Scientist: A leucine in a loop of our target, a DinB-like domain-containing protein from Actinomycetes, has several binder side chains gathered around it. The target sequence is MRAVHVLRSQWQQSAERLERRLDGLSDDEYFWEPAPGGWNVYLDPERGGWSYPYEFAPDPAPVTTIAWRLVHIAADNRIYWEHAFGPGERNFADLTVPSTAGAAIDSWTRSRESVTEWIEHATDGDLDEQRPSHLGGTRSAGAVLQILIDEQIHHGAEIALLRDLHRWTRTSQ

The starting design, a helical minibinder, is PDELFEKAVEELSNKSGMSKEKAREILDHVKDFVEEKIREVYAGKITEAEFFNAVLDKIDEIMHRI

In silico complex, binder last:
């Protein structure tokens, strides 16, 4: 089996799985904080819009909201793509942070479009090509795809779990 | 501090746009890994370019542990 076929398949299947788990997501679910002190999205008047926290190597790792996870994977798709294959002019702070579940799902869906177009036409040889990083240095195009797929899968799983927990706490009192 | 460590601070700061203070804070977090890679450069096992990529890959991997 060729590596590009594996990456293409995982890119598609992981997105289809998350799409099913996001169906009908409400704003109440999007912002639901399962524990105090976790990471959420918030309105930042000084930026003129919404933002989210990030810390390098936090200890312990934070509990987050669905909003934080979904915004994060959409931002990954945009920033990794734009540096590897595009002009590389933006960083995470330059991106718009959605303030509703519907806008966040739309943003995530759109963030995948350029990556999807590229992987649909890529060859194994294309995966070996070195590409710029937003941190500096280079990595192969295949490694970029692996990062985006991994982020999609693990944050997508946590989004799904958070939604189940929200439902369970509502039905269990 | 080793000359390669300081070059990594400069490279990360310049490429990412973060301050040198922030870049140093991040690199200090992975100091043992960076020192291991510096020894590999001096042993001729990897080039300076490979050193920078390995360090940046380690930082990126940590960023995604959340």
């Amino acid at each position: 089996m060729r590596a590009v076929h594996v990456l293409r398949s995982q890119w598609q299947q992981s997105a289809e799985r998350l799409e099913r788990r996001l169906d009908g997501l409400s704003d109440d679910e999007y912002f639901w904080e399962p524990a105090p002190g976790g990471w959420n999205v918030y309105l930042d008047p000084e930026r003129g819009g919404w933002s989210y926290p990030y810390e390098f190597a936090p200890d312990p790792a934070p509990v987050t909201t669905i909003a934080w996870r979904l915004v994060h994977i959409a931002a990954d798709n945009r920033i990794y793509w734009e540096h590897a294959f595009g002009p590389g002019e933006r960083n995470f702070a330059d991106l718009t942070v959605p303030s509703t579940a519907g806008a966040a799902i739309d943003s995530w869906t759109r963030s995948r479009e350029s990556v999807t177009e590229w992987i649909e036409h890529a060859t194994d040889g294309d995966l070996d090509e070195q590409r710029p990083s937003h941190l500096g240095g280079t990595r192969s195009a295949g490694a970029v795809l692996q990062i985006l797929i991994d982020e999609q899968i693990h944050h997508g799983a946590e989004i799904a779990l958070l939604r189940d927990l929200h439902r369970w706490t509502r039905t269990s009192q | 501090p080793d000359e390669l460590f300081e070059k990594a601070v400069e490279e990360l700061s310049n490429k990412s746009g973060m301050s040198k203070e922030k870049a140093r804070e991040i690199l200090d977090h992975v100091k043992d890994f960076v020192e291991e890679k510096i020894r590999e450069v001096y042993a001729g096992k990897i080039t300076e370019a490979e050193f920078f990529n390995a360090v940046l890959d380690k930082i990126d991997e940590i960023m995604h542990r959340i």

Colleague: That is the target's Leu135. Every structure and binding outcome here comes from computation rather than experiment. Each trial alters the reference, the best binder so far, and is compared with it.

Scientist: What's the verdict on histidine in place of Lys15, tyrosine in place of His29 and glutamate in place of Asp60?

Colleague: Favorable: stronger predicted binding, so this becomes the reference. His15 still rests on the target's Leu135 and Gly136, and Tyr29 on its Phe56 and Ala57. Glu60 keeps the hydrogen bond to target Tyr80 and salt bridge to Arg139. These unchanged partners don't explain the gain.

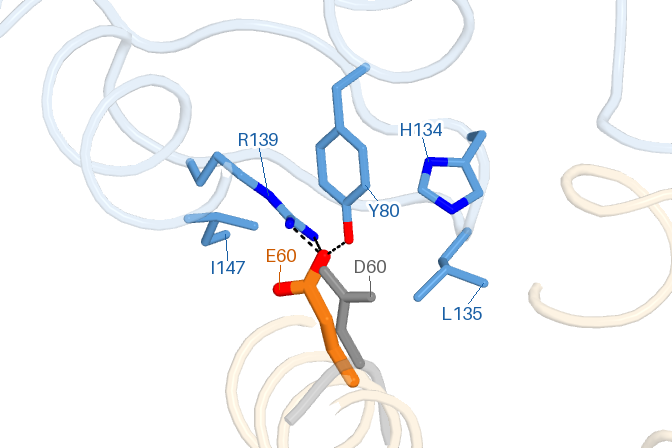
Glutamate in place of Asp60 near target Tyr80, Leu135 and Arg139, with the old side chain gray, the new orange and the target blue. Throughout, dashed lines are the polar contacts of just the one model drawn; a bond that most other predictions lack is treated as absent in the text.

Scientist: With arginine in place of Glu11, in the first helix, does it bind more tightly?

Colleague: No, about as tightly in the prediction, so the reference stands. Glu11 only grazes target Leu135, whereas arginine hydrogen-bonds to the Gly136 backbone. Binder Met63 loses touch with target Tyr54, perhaps offsetting that.

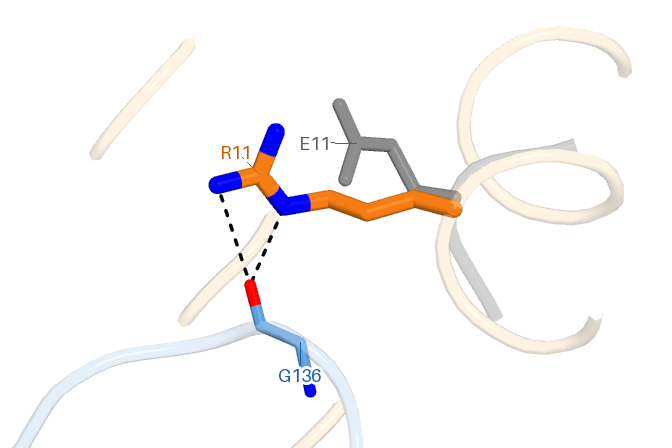
Arginine in place of Glu11, with target Gly136.

Scientist: Claim: phenylalanine in place of Leu56, in the third helix, improves binding. Agree or disagree?

Colleague: Agree, it is predicted to bind better and becomes the reference. Both side chains lie against target Leu135 and Gly136, but a flat ring may cover the exposed glycine backbone better. The gain comes despite binder Met63 leaving target Tyr54.

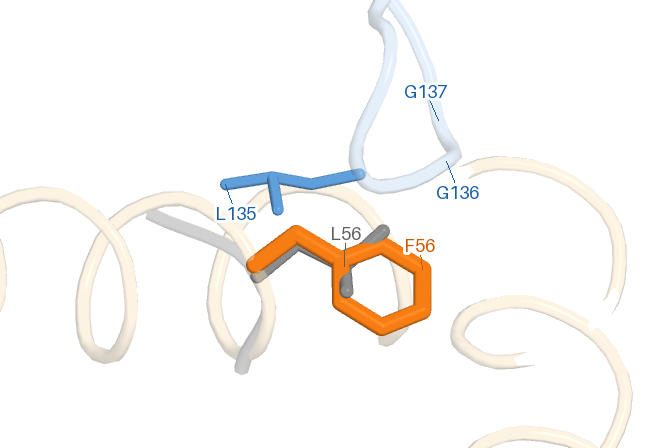
Phenylalanine in place of Leu56, with target Leu135, Gly136 and Gly137.

Scientist: What do you expect from tyrosine in place of Asn53, also in the third helix?

Colleague: Likely impaired binding. Asparagine hydrogen-bonds to the backbone of Thr138 in a target strand. Tyrosine leans on Thr138 and Arg139 without that bond, apparently a poor trade.

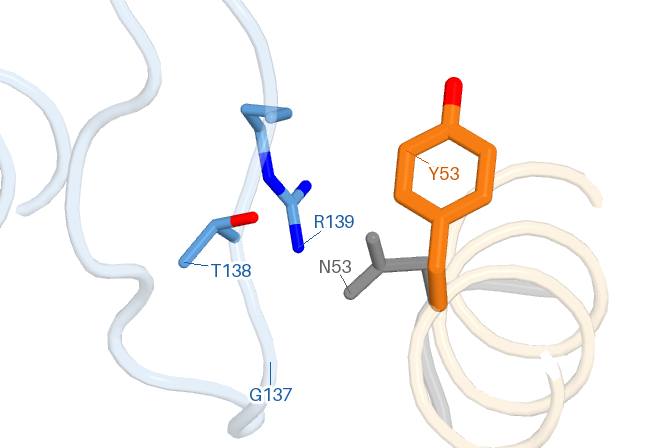
Tyrosine in place of Asn53, with target Gly137, Thr138 and Arg139.

Scientist: Tell me if tyrosine in place of Glu11, valine in place of His15 and leucine in place of Ile62 compromise binding.

Colleague: Yes, severely, by prediction. Tyr11 reaches target Gly136 and Val15 adds His134, but Leu62 loses target Ala57. Binder Leu12 also leaves target Leu135, and binder Ser16 loses its backbone bond to His134, suggesting the first helix sits less well.

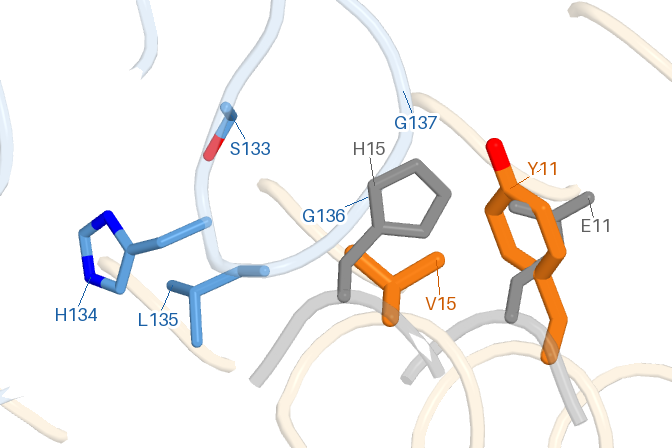
Valine in place of His15 and tyrosine in place of Glu11, with target Ser133 through Gly137.

Scientist: Would it lose grip with alanine in place of Leu12, methionine in place of Tyr29 and histidine in place of Met63?

Colleague: Yes, its predicted grip loosens greatly, and no reliable bound arrangement emerges. The original residues cover the target's Leu135, Phe56 and Ala57. Disturbing that nonpolar cover may be responsible, but I can't single out a substitution.

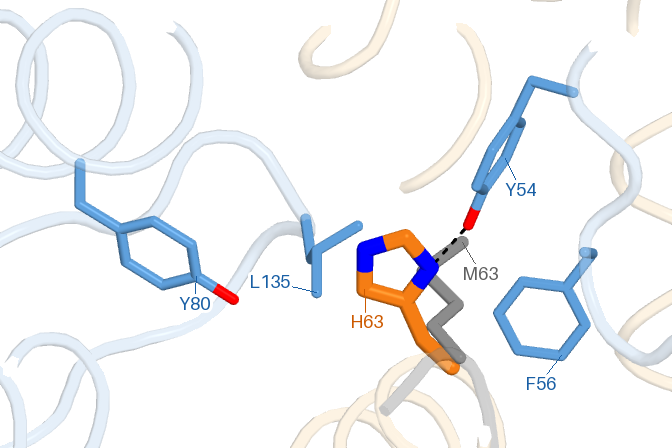
Histidine in place of Met63, with target Tyr54, Phe56, Tyr80 and Leu135.

Scientist: What's the verdict on arginine in place of Glu11, tryptophan in place of Phe56 and glutamate in place of Ile66?

Colleague: Unfavorable: much weaker predicted binding. Arg11 finds no stable partner, and Trp56 loses target Leu135. Ile66, the binder's last residue, nestles among target Trp39, Tyr54, Pro58, Pro62 and Trp68. Glutamate packs only against Pro58, plausibly because charge suits that nonpolar pocket poorly.

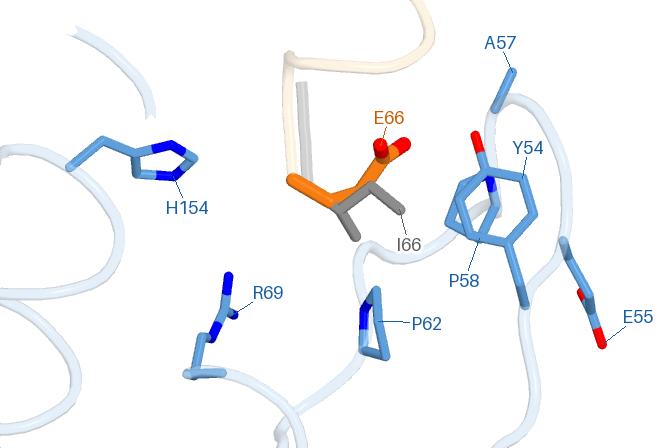
Glutamate in place of Ile66, with target Tyr54, Pro58, Pro62, Arg69 and His154.

Scientist: Does it bind more tightly with asparagine in place of Tyr29, histidine in place of Phe56 and serine in place of His64?

Colleague: No, less tightly in the model. His56 gains hydrogen bonds to target Ser133, Gly136 and Arg139. However, Asn29 loses target Ala57, and Ser64 gives up histidine's bond to target Tyr80 and packing against Ile147 and Glu151. The new bonds apparently don't compensate.

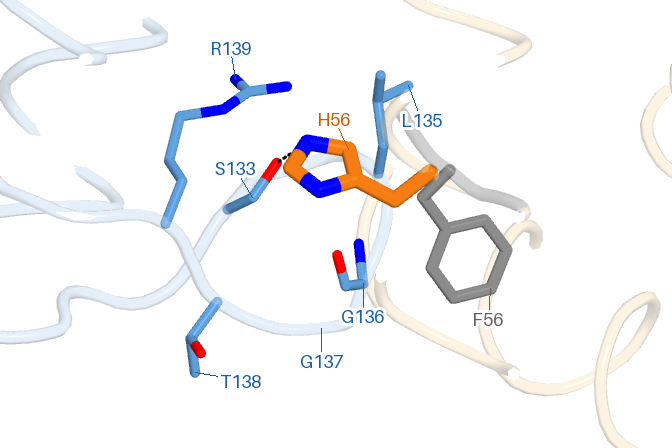
Histidine in place of Phe56, with target Ser133, Leu135, Gly136 and Arg139.

Scientist: Claim: leucine in place of Ile26, tryptophan in place of Tyr29 and threonine in place of Glu60 improve binding. Agree?

Colleague: Disagree; predicted binding is worse. Leu26 and Trp29 keep their second-helix contacts around target Phe56. Short, neutral Thr60 hydrogen-bonds to target Arg139 but loses the salt bridge and its contacts with Tyr80 and Leu135. That seems the likeliest cost, even though binder Asp57 now pairs with Arg139.

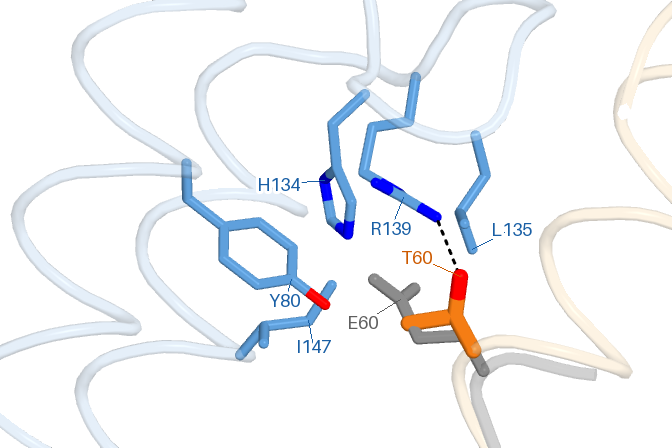
Threonine in place of Glu60, with target Tyr80, Leu135 and Arg139.

Scientist: What do you expect from isoleucine in place of Glu11, tyrosine in place of Leu12 and leucine in place of Ile66?

Colleague: Likely much impaired binding. Ile11 makes no lasting contact, Tyr12 swaps packing on target Leu135 for a bond to its backbone, and Leu66 loses target Tyr54 and Pro58. The whole binder shifts, which obscures individual effects.

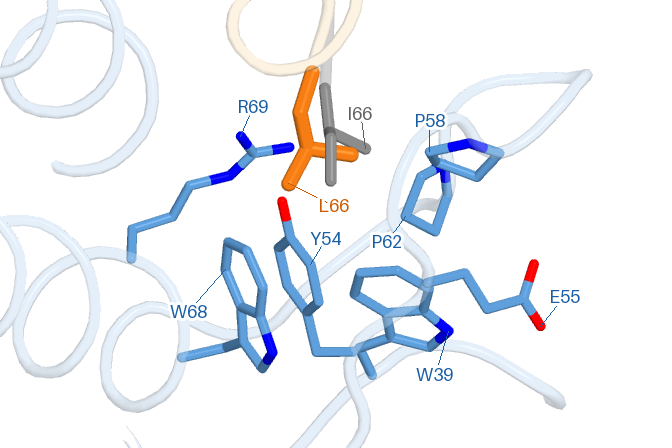
Leucine in place of Ile66, with target Trp39, Tyr54, Pro58, Pro62 and Trp68.

Scientist: Tell me if arginine in place of Glu11, glutamate in place of Ile26 and valine in place of Leu27 compromise binding.

Colleague: They don't; they strengthen it in the prediction and are carried forward. Arg11 bonds to the target's Gly136 backbone and packs there, while binder Asp57 gains a salt bridge to target Arg139. Glu26 still touches target Phe56, and position 27 stays off the interface. Arginine alone made no real difference earlier, so I can't credit it alone.

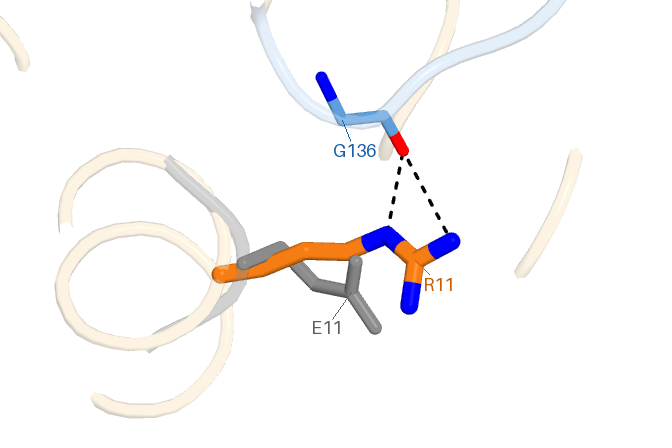
Arginine in place of Glu11, with target Gly136.

Scientist: Would it lose grip with leucine in place of Asn53?

Colleague: Yes, its modelled grip loosens sharply. Leucine is similar in size and touches target Gly137 and Thr138, but its side chain cannot replace asparagine's hydrogen bonds to Thr138. The binder's Arg11 and Asp57 lose their partners too. This spot seems to need polarity.

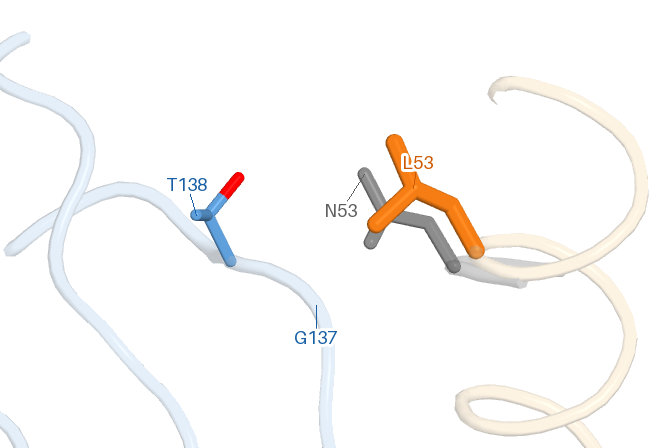
Leucine in place of Asn53, with target Gly137 and Thr138.

Scientist: What's the verdict on glutamine in place of Ile66?

Colleague: Unfavorable: weaker predicted binding. Its backbone still bonds to target Arg69 and adds His154, but it packs only against Pro58. As the sole substitution, it suggests that filling the nonpolar pocket matters more than extra hydrogen bonding.

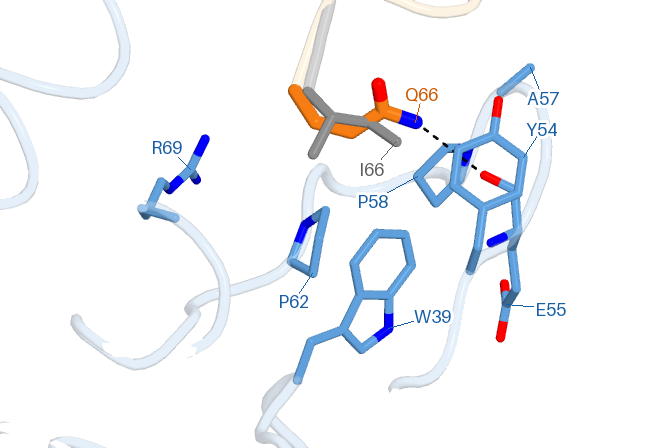
Glutamine in place of Ile66, with target Trp39, Tyr54, Pro58, Pro62 and Arg69.

Scientist: Does it bind more tightly with threonine in place of Leu12 and phenylalanine in place of both Glu60 and Ile66?

Colleague: No, far less tightly by prediction. Thr12 scarcely reaches target Leu135. Phe60 lies against target Tyr80, Leu135 and Ile147, but forfeits the hydrogen bond and salt bridge. Phe66 packs widely in the pocket, yet loses target Tyr54 and the backbone bond to Arg69. Extra bulk doesn't appear to offset these losses.

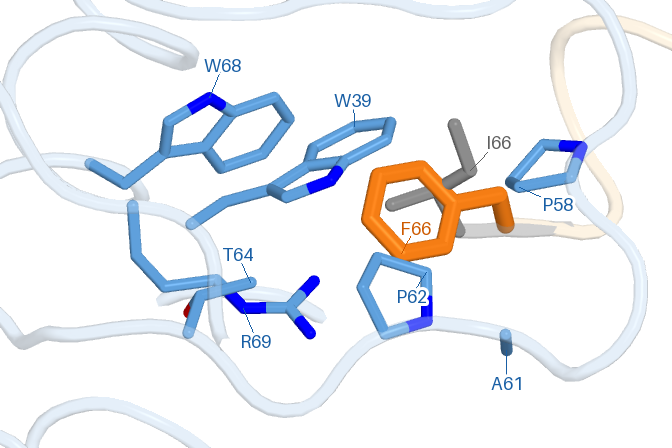
Phenylalanine in place of Ile66, with target Trp39, Pro58, Pro62, Trp68 and Arg69.

Scientist: Claim: histidine in place of Asn53, methionine in place of Ile62 and asparagine in place of Met63 improve binding. Agree?

Colleague: Disagree; it is predicted to bind far worse. His53 preserves the hydrogen bonds to target Thr138. Met62 loses target Ala57, and Asn63 bonds to target Tyr54 but abandons Leu135. Thinner nonpolar packing may contribute, as may binder Arg11 and Ile66 losing hydrogen bonds.

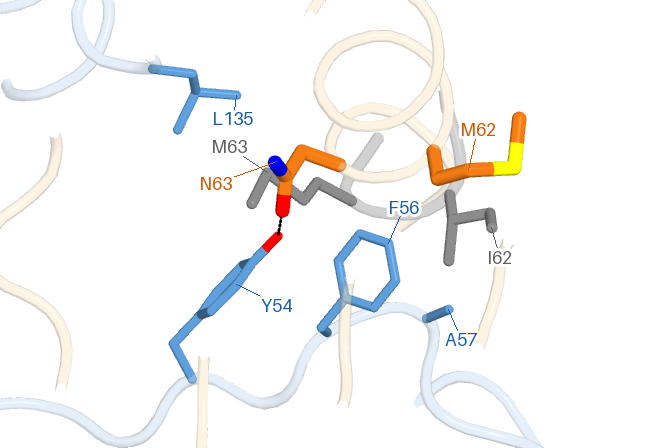
Asparagine in place of Met63 and methionine in place of Ile62, with target Tyr54, Phe56, Ala57 and Leu135.

Scientist: What do you expect from glutamate in place of Arg11, isoleucine in place of Glu26 and glutamine in place of Tyr29?

Colleague: Likely impaired binding. Restoring Glu11 gives up target Gly136, Ile26 still meets target Phe56, and Gln29 loses target Ala57. Binder Asp57 also loses its salt bridge. The cost could be shared.

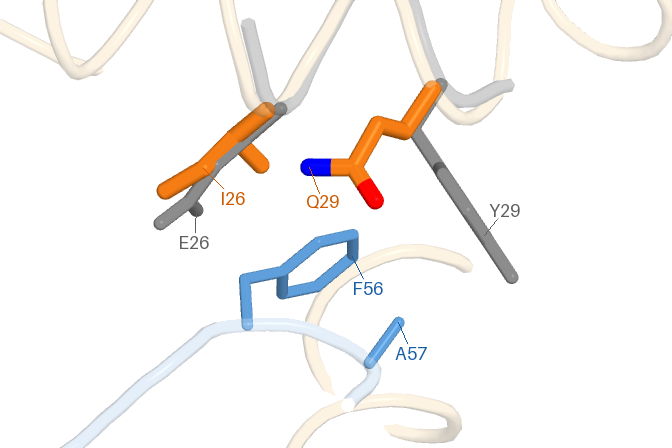
Glutamine in place of Tyr29 and isoleucine in place of Glu26, with target Phe56 and Ala57.

Scientist: Which design is best overall?

Colleague: The one carrying Arg11, His15, Glu26, Val27, Tyr29, Phe56 and Glu60. Its interface is confidently modelled, and it is predicted to bind far better than the start. Its sequence is PDELFEKAVERLSNHSGMSKEKAREEVDYVKDFVEEKIREVYAGKITEAEFFNAVFDKIEEIMHRI

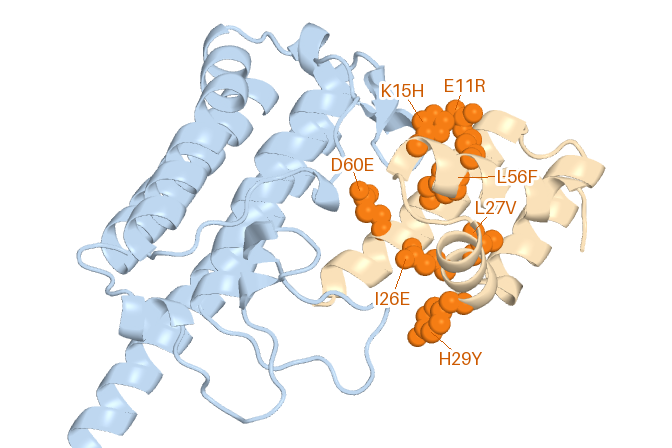
The final complex, target pale blue and binder pale orange, with side chains that differ from the start as orange spheres.

Scientist: So what does this target want from a binder?

Colleague: The predictions favor nonpolar cover with well-placed polar anchors. Single substitutions give the clearest guidance: on the binder, phenylalanine at 56 over target Leu135 and Gly136, a compact hydrogen-bonding asparagine at 53 beside target Thr138, and isoleucine at 66 in the pocket by target Trp39 and Trp68.

Combined substitutions more tentatively favor binder Leu12, His15 and Met63 around target Leu135, and binder Tyr29 and Ile62 against target Phe56 and Ala57. They also favor an acid at 60 bridging target Tyr80 and Arg139, with binder His64 bonding to Tyr80 too. Avoid leucine or tyrosine at 53, polar side chains at 66, and trading established packing for extra hydrogen bonds.